# Side-chain swaps in a nanobody against an archaeal FeoA-like protein

The target is a ferrous iron transporter FeoA-like domain-containing protein from Archaea.

Target sequence: MMPLTIVTEGGECKVRSVRKTKTAPRLREMGFVDTAPLKVLSCNSAGVIVDLNGVRLALCRELASQIMVSC

Starting nanobody, numbered sequentially along the chain: QVQLQESGGGLVQAGGSLRLSCTYSGQTSSIGRMGWFRQAPGKERETVATIFLELGIIQYADAVKGRFTISRDNAKDTVYLEMNSLKPEDTAVYYCASSSGYGLRSGNWNWGQGTQVTVSS

Co-folded model of the target and the binder:
Amino acid sequence: MMPLTIVTEGGECKVRSVRKTKTAPRLREMGFVDTAPLKVLSCNSAGVIVDLNGVRLALCRELASQIMVSC
Amino acid sequence: QVQLQESGGGLVQAGGSLRLSCTYSGQTSSIGRMGWFRQAPGKERETVATIFLELGIIQYADAVKGRFTISRDNAKDTVYLEMNSLKPEDTAVYYCASSSGYGLRSGNWNWGQGTQVTVSS
């Protein structure tokens, strides 16, 4: 289990958890929930672009680091 | 109710730039997501870009990625669409929209009246 920010580009993952922060409920409402399929499309110093359930989302690195995945 | 006021549309040459603004008011604490949509004559309304206000998470349509930027100014309760490298294919009525939901497939958008963008070749 690892934070989203260290996943190699192209990695096909499943969400496992979200860190216990004030943003966690909102992240879960968007679909960052256990077993949700997630693919990392781009990861660099500016942020992370993912495909979550077929939707492309751009997240800053701070927020992306709160999402734990298994690949 | 959330009221939306778009501005910034107009006529521009291909390769040019425009910035659209959308000022929102009313029950703004209920807004989860804002976005820009467009509708060309004879086509269905399509997503251009959306932003989740609290988290700052952004979605762009493939056709505008790298050319358009959505942003917000919380002090002015305004969302912007910076449009660069405009093409005739970008000609449409552009709508600002808001939604109270945080779901990725929210269909309950509250629409502005739209602003015309015309890109001449």
């Amino acid at each position: 289990m690892m934070p989203l920010t260290i996943v190699t580009e192209g990695g096909e993952c499943k969400v496992r958890s979200v860190r216990k922060t004030k943003t966690a409920p909102r992240l879960r409402e968007m679909g960052f929930v256990d077993t949700a399929p997630l693919k990392v499309l781009s990861c660099n110093s500016a942020g992370v672009i993912v495909d979550l359930n077929g939707v492309r989302l751009a997240l800053c690195r701070e927020l992306a680091s709160q999402i734990m995945v298994s690949c | 109710q959330v009221q939306l006021q778009e501005s910034g549309g107009g006529l521009v040459q291909a390769g040019g730039s425009l910035r659209l603004s959308c000022t929102y008011s009313g029950q703004t604490s209920s807004i989860g997501r804002m976005g820009w949509f467009r509708q060309a004559p004879g086509k269905e309304r399509e997503t251009v870009a959306t932003i989740f206000l609290e988290l700052g998470i952004i979605q762009y349509a493939d056709a505008v990625k790298g050319r358009f930027t959505i942003s917000r100014d919380n002090a002015k309760d305004t969302v912007y669409l910076e449009m660069n490298s405009l093409k005739p294919e970008d000609t449409a009525v552009y709508y600002c929209a808001s939604s109270s939901g945080y779901g990725l497939r929210s269909g309950n958008w509250n629409w502005g009246q739209g602003t015309q963008v015309t890109v001449s070749s």

Every structure here is computed, and every statement about binding comes from a prediction of the interface, not from a measurement.

## Round 1: L104D

The binder's L104, in CDR3, rests against the target's M30, L52, V55 and L57. Swapping it for aspartate makes predicted binding much weaker, and the starting design stays.

The variant has no reliably modelled position on the target, so its contacts cannot be read. All four of the leucine's partners are nonpolar, and a carboxylate among them would probably give up its surrounding water with no compensating charge nearby.

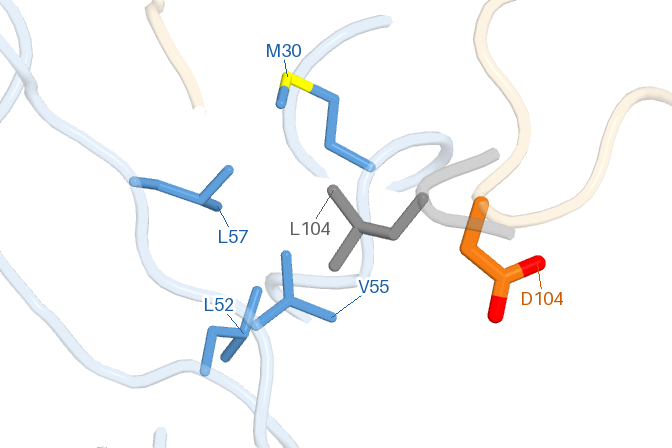
L104D is shown with target residues M30, L52, V55 and L57, with the old side chain gray, the new one orange and the target's residues blue. Only one of the repeated predictions is pictured each time, with dashes for its possible hydrogen bonds; the description keeps to bonds found in a majority of the models.

## Round 2: I57S

In CDR2, the binder's I57 nestles among the target's M30, L57, L59 and L63. Serine in its place is predicted to impair binding severely, and the swap is dropped.

No dependable complex emerges. Serine is small and polar, so it likely offers too little hydrocarbon surface to this hydrophobic patch, where helix meets strand.

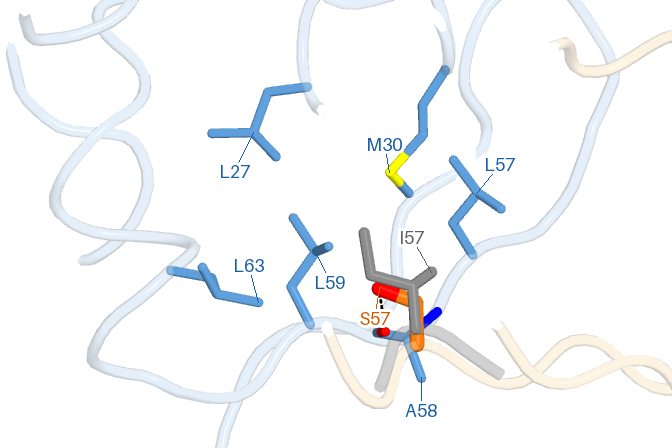
I57S is shown with the target's L27, M30, L57, A58, L59 and L63.

## Round 3: F52I

The binder's F52, also in CDR2, has a single partner, the target's M30. With isoleucine here, predicted binding is weaker, so phenylalanine stays.

The docking of this variant is uncertain. Aromatic rings interact well with the polarizable sulfur of methionine, and a branched aliphatic side chain may be a poor substitute despite being hydrophobic.

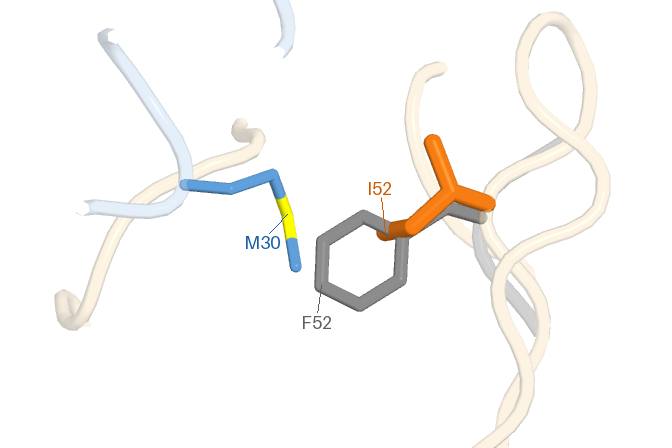
F52I is shown beside the target's M30.

## Round 4: L104Y

This swap puts tyrosine at binder position 104, where leucine meets the target's M30, L52, V55 and L57. It is predicted to impair binding, though less than aspartate does, and is not kept.

Again there is no trustworthy arrangement to inspect. Tyrosine retains a nonpolar surface, but its long, rigid ring and hydroxyl may be hard to fit where a compact leucine sits.

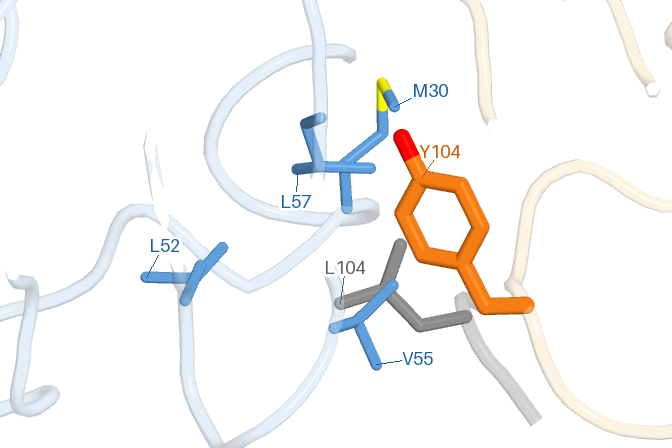
L104Y is shown with the target's M30, L52, V55 and L57.

## Round 5: F52L

Leucine now replaces the binder's F52, the ring lying against the target's M30. Predicted binding comes out weaker than for the starting design, which remains the best design so far.

The model cannot place this variant with confidence. Two differently branched aliphatic residues have now fallen short, suggesting that the ring's size or flat face matters, either for meeting M30 or for supporting the binder's own loop.

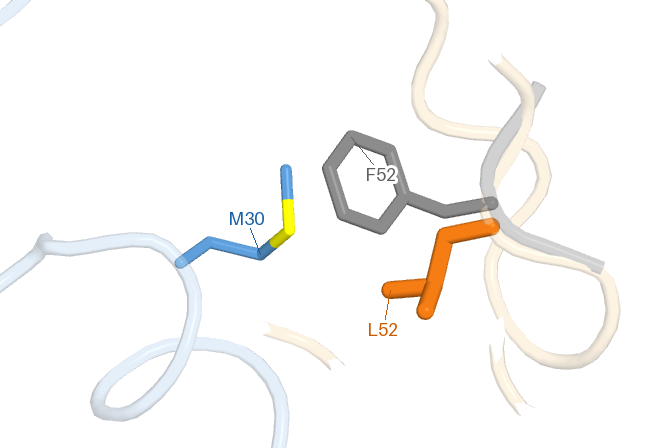
F52L is shown next to the target's M30.

## Round 6: G101S

The binder's G101 lies in CDR3 and makes no lasting contact with the target. Changing it to serine leaves predicted binding about the same, and glycine is retained.

Serine makes no lasting contact either. The loop seems to have room for a small side chain here, but nothing on the target for it to engage.

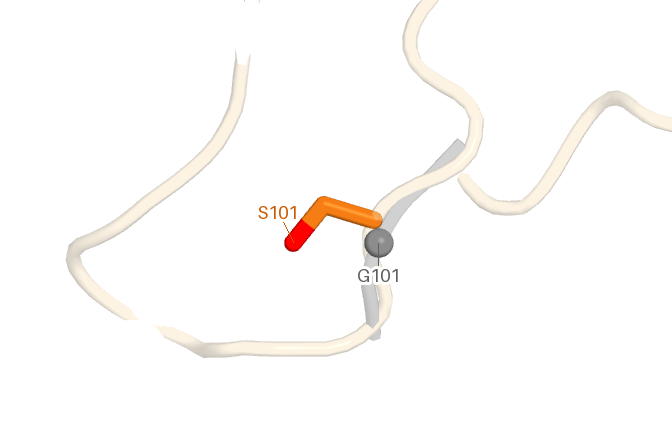
G101S is shown alone, with no target residue close enough to draw.

## Round 7: L55Q

The binder's L55, in CDR2, leans on T23, R26 and L63, all in target helices. A swap to glutamine is predicted to impair binding greatly and is set aside.

The resulting complex is too uncertain to interpret. Although threonine and arginine are polar, both have hydrocarbon portions that a leucine can cover. Glutamine's amide probably suits that surface, and the target's L63, much less well.

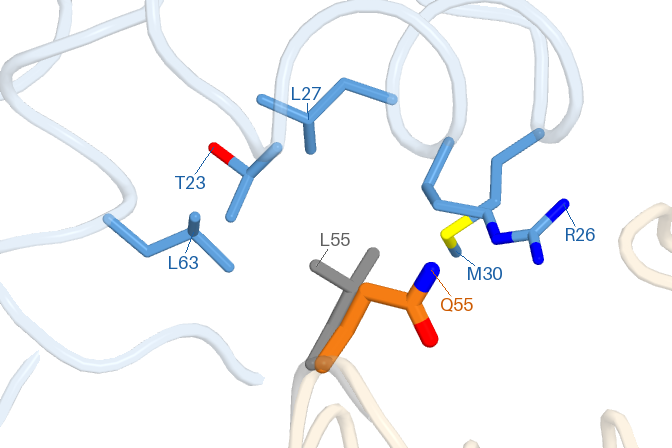
L55Q, laid onto the earlier design's pose, is shown with the target's T23, R26, L27, M30 and L63.

## Round 8: Y102I

In CDR3, the binder's Y102 lies against the target's R26. Isoleucine gives weaker predicted binding, so the starting design still stands.

No well-defined binding arrangement is found. Isoleucine lacks both the ring and the hydroxyl of tyrosine, and either could be useful beside an arginine. This swap cannot separate the two.

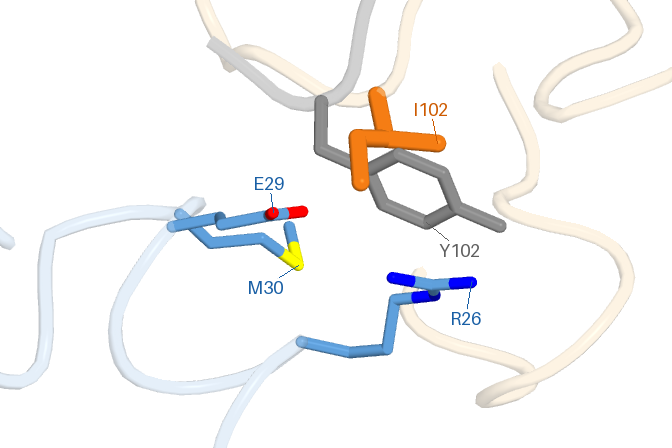
Y102I is shown with the target's R26, E29 and M30.

## Round 9: I58S

The binder's I58, in CDR2, forms a hydrogen bond from its backbone to the backbone of the target's A58. Serine makes no appreciable difference to predicted binding and is not carried forward.

The hydrogen bond survives. Because it uses only main-chain atoms, the side chain probably matters little. Compare round 2, where the same substitution one position earlier removes a side chain that itself contacts the target.

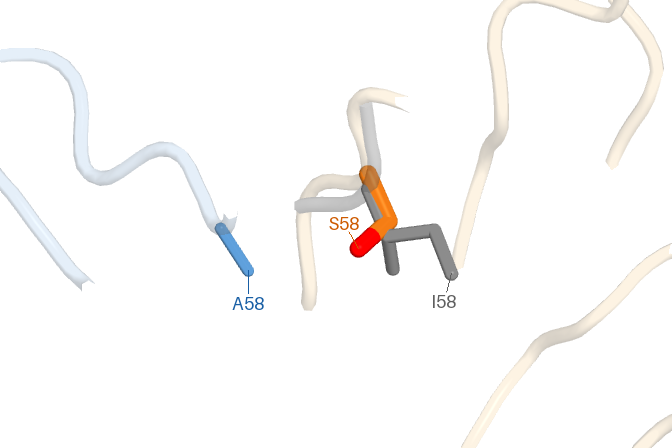
I58S is shown with the target's A58.

## Round 10: G103S

The binder's G103, in CDR3, only grazes the target's E29. Serine here is predicted to improve binding, and this variant becomes the best design so far.

S103 itself still only brushes E29. Its neighbor Y102, however, gains a contact with E29, while the binder's R105 loses a hydrogen bond to the backbone of the target's N53. Serine allows fewer backbone conformations than glycine, so the benefit may come from settling the loop into a slightly different shape.

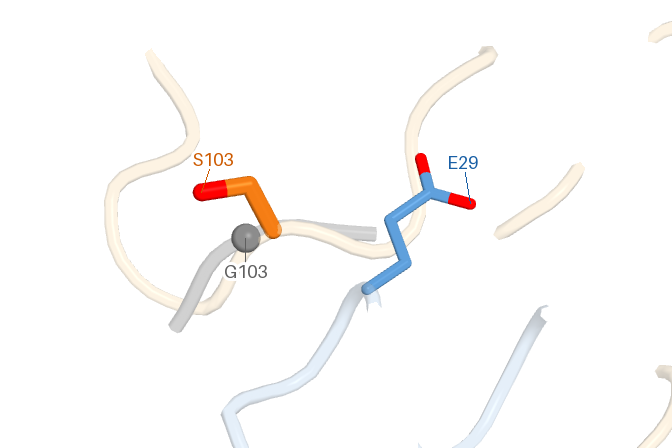
G103S is shown beside the target's E29.

## Round 11: R105F

In the design carrying S103, the binder's R105 in CDR3 has no steady partner on the target. With phenylalanine instead, predicted binding is essentially unchanged, and arginine stays.

The new ring reaches the target's V55, and the binder's L55 picks up a contact with the target's M30. These additions bring no clear gain, a reminder that a longer list of contacts need not mean a better fit.

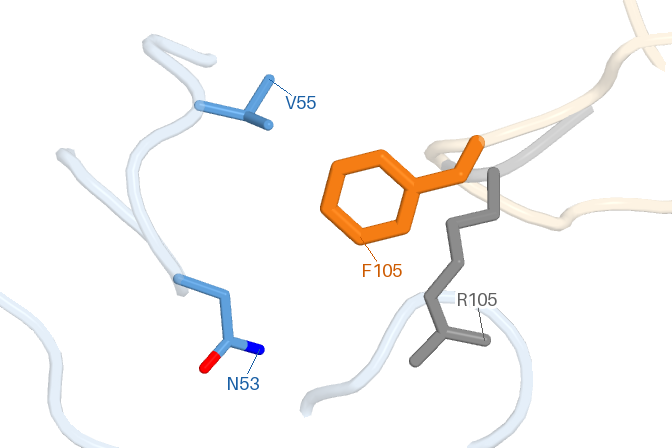
R105F is shown with the target's N53 and V55.

## Round 12: L104I

In the best design so far, the binder's L104 touches just V55 and L57 of the target. Swapping it for its isomer isoleucine makes predicted binding stronger, and I104 is carried forward with S103.

Isoleucine keeps both contacts and also reaches the target's M30 and L52, restoring the set that leucine had at the start. It branches closer to the backbone, which may suit the adjusted loop. Together with the aspartate and tyrosine results, this points to a site that prefers a compact aliphatic side chain.

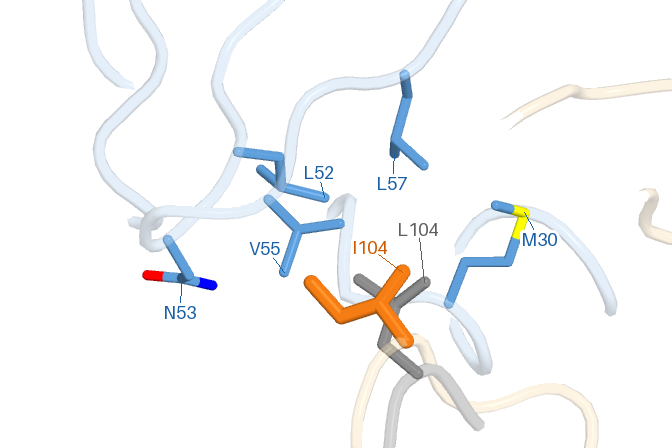
L104I is shown with the target's M30, L52, N53, V55 and L57.

## Round 13: G101S

Serine is tried at binder position 101 again, now alongside S103 and I104, with the glycine still making no steady target contact. Predicted binding holds about level, and the swap is left out.

The serine again finds no partner. In both versions of the loop, this position appears to lie outside the interface.

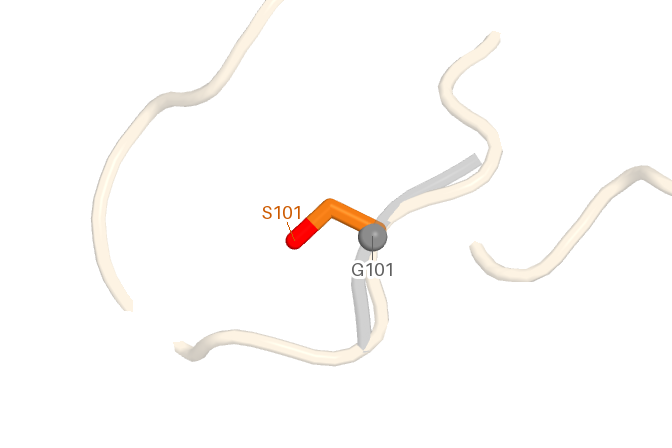
G101S is shown with no target residue near enough to appear.

## Round 14: R105F

With I104 in place, the binder's R105 makes only a glancing contact with N53, in a target loop. This time phenylalanine is predicted to improve binding, and it joins the best design so far.

The ring settles against the target's N53, and the binder's I104 gains a backbone-to-backbone hydrogen bond with the target's M30. The only sequence difference from round 11 is at position 104, so the value of F105 appears to depend on its neighbor. Perhaps the pair seats CDR3 in a way that phenylalanine beside leucine does not.

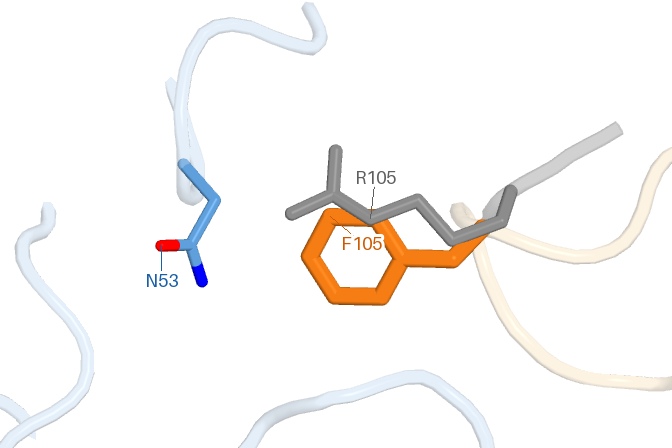
R105F is shown against the target's N53.

## Round 15: Y102F

The binder's Y102 now spans the target's R26, E29 and M30, and phenylalanine removes only its hydroxyl. Predicted binding is far weaker, so tyrosine is kept.

F102 retains only the contact with R26, and the backbone hydrogen bond between the binder's I104 and the target's M30 disappears. A ring alone is evidently not enough. The hydroxyl, which isoleucine also lacks, may help position the loop along this charged stretch of helix, although no specific hydrogen bond from it is identified.

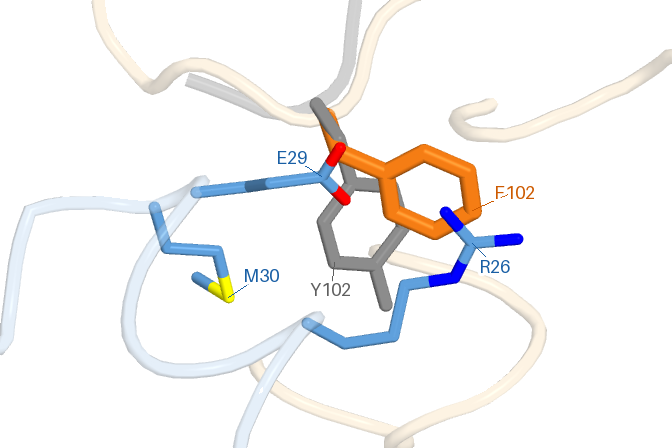
Y102F is shown with the target's R26, E29 and M30.

## Round 16: I57L

The binder's I57 still sits among the target's M30, L57, L59 and L63. Leucine, with the same atoms differently arranged, is predicted to impair binding sharply and is discarded.

The variant cannot be docked reliably. Since size and hydrophobicity hardly change, shape is the likely cause. Leucine branches farther from the backbone and may put its bulk where the target has no room.

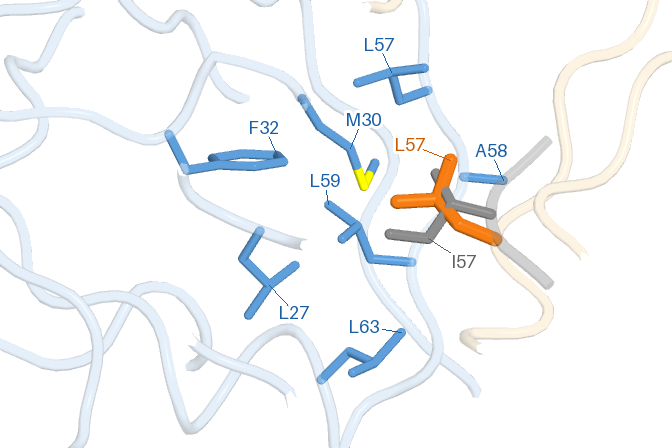
I57L is shown with the target's L27, M30, F32, L57, A58, L59 and L63.

## Round 17: I57V

Valine shortens the binder's I57 by one carbon at its contact with the target's M30, L57, L59 and L63. Predicted binding is stronger, and the swap is kept.

V57 holds on to the target's M30, L57 and L59 but no longer reaches L63, so the contacts alone do not explain the gain. Valine shares isoleucine's branch at the beta carbon, which serine and leucine both lack. That shape may be what the site needs, with the smaller version fitting more comfortably.

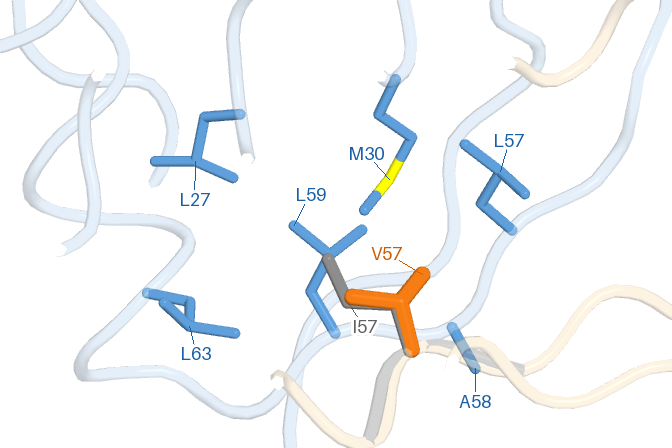
I57V is shown with the target's L27, M30, L57, A58, L59 and L63.

## The resulting design

The best design overall carries I57V, G103S, L104I and R105F. Its predicted binding is much stronger than that of the starting nanobody, and its interface is modelled with confidence.

Final sequence: QVQLQESGGGLVQAGGSLRLSCTYSGQTSSIGRMGWFRQAPGKERETVATIFLELGVIQYADAVKGRFTISRDNAKDTVYLEMNSLKPEDTAVYYCASSSGYSIFSGNWNWGQGTQVTVSS

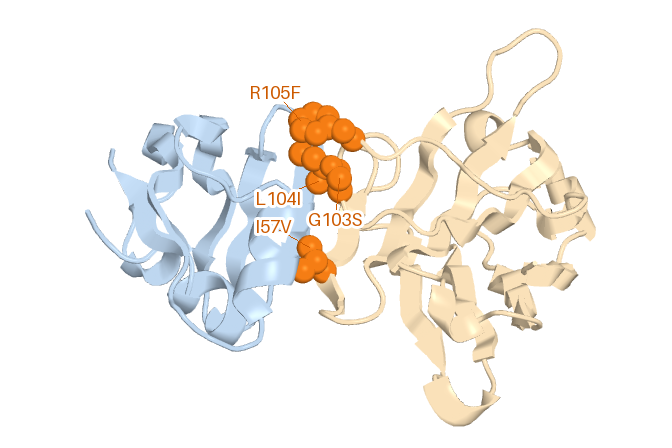
The whole final complex is shown with the target pale blue, the binder pale orange and the side chains that differ from the start as orange spheres.

## What this target wants from a binder

The predictions favor closely fitting nonpolar side chains over the target's hydrophobic patch around M30, L52, V55, L57, L59 and L63. Binder positions 57 and 104 do best with beta-branched residues, valine and isoleucine respectively. Phenylalanine is preferred at binder position 52, against the target's M30, and leucine at 55, against the target's T23, R26, L27 and L63.

Elsewhere in CDR3, the predictions favor tyrosine at 102 along the target's R26, E29 and M30, serine over glycine at 103, and phenylalanine at 105 when isoleucine precedes it. Binder position 58 contributes a backbone hydrogen bond and tolerates serine, as does the non-contacting position 101.

The modelled interface also includes salt bridges from the binder's E54 and D62 to the target's R26 and R56, and contacts from the binder's Q59 and Y60 to the target's V55 and I49. The binder's K65 sits near the like-charged target R56. None of these binder positions is varied, so their importance is untested.

The predictions argue against polar or charged replacements at binder positions 55, 57 and 104, a bulky tyrosine at 104, and aliphatic substitutes for the rings at 52 and 102. Even conservative swaps need care, since leucine at 57 and phenylalanine at 102 are both predicted to be very costly.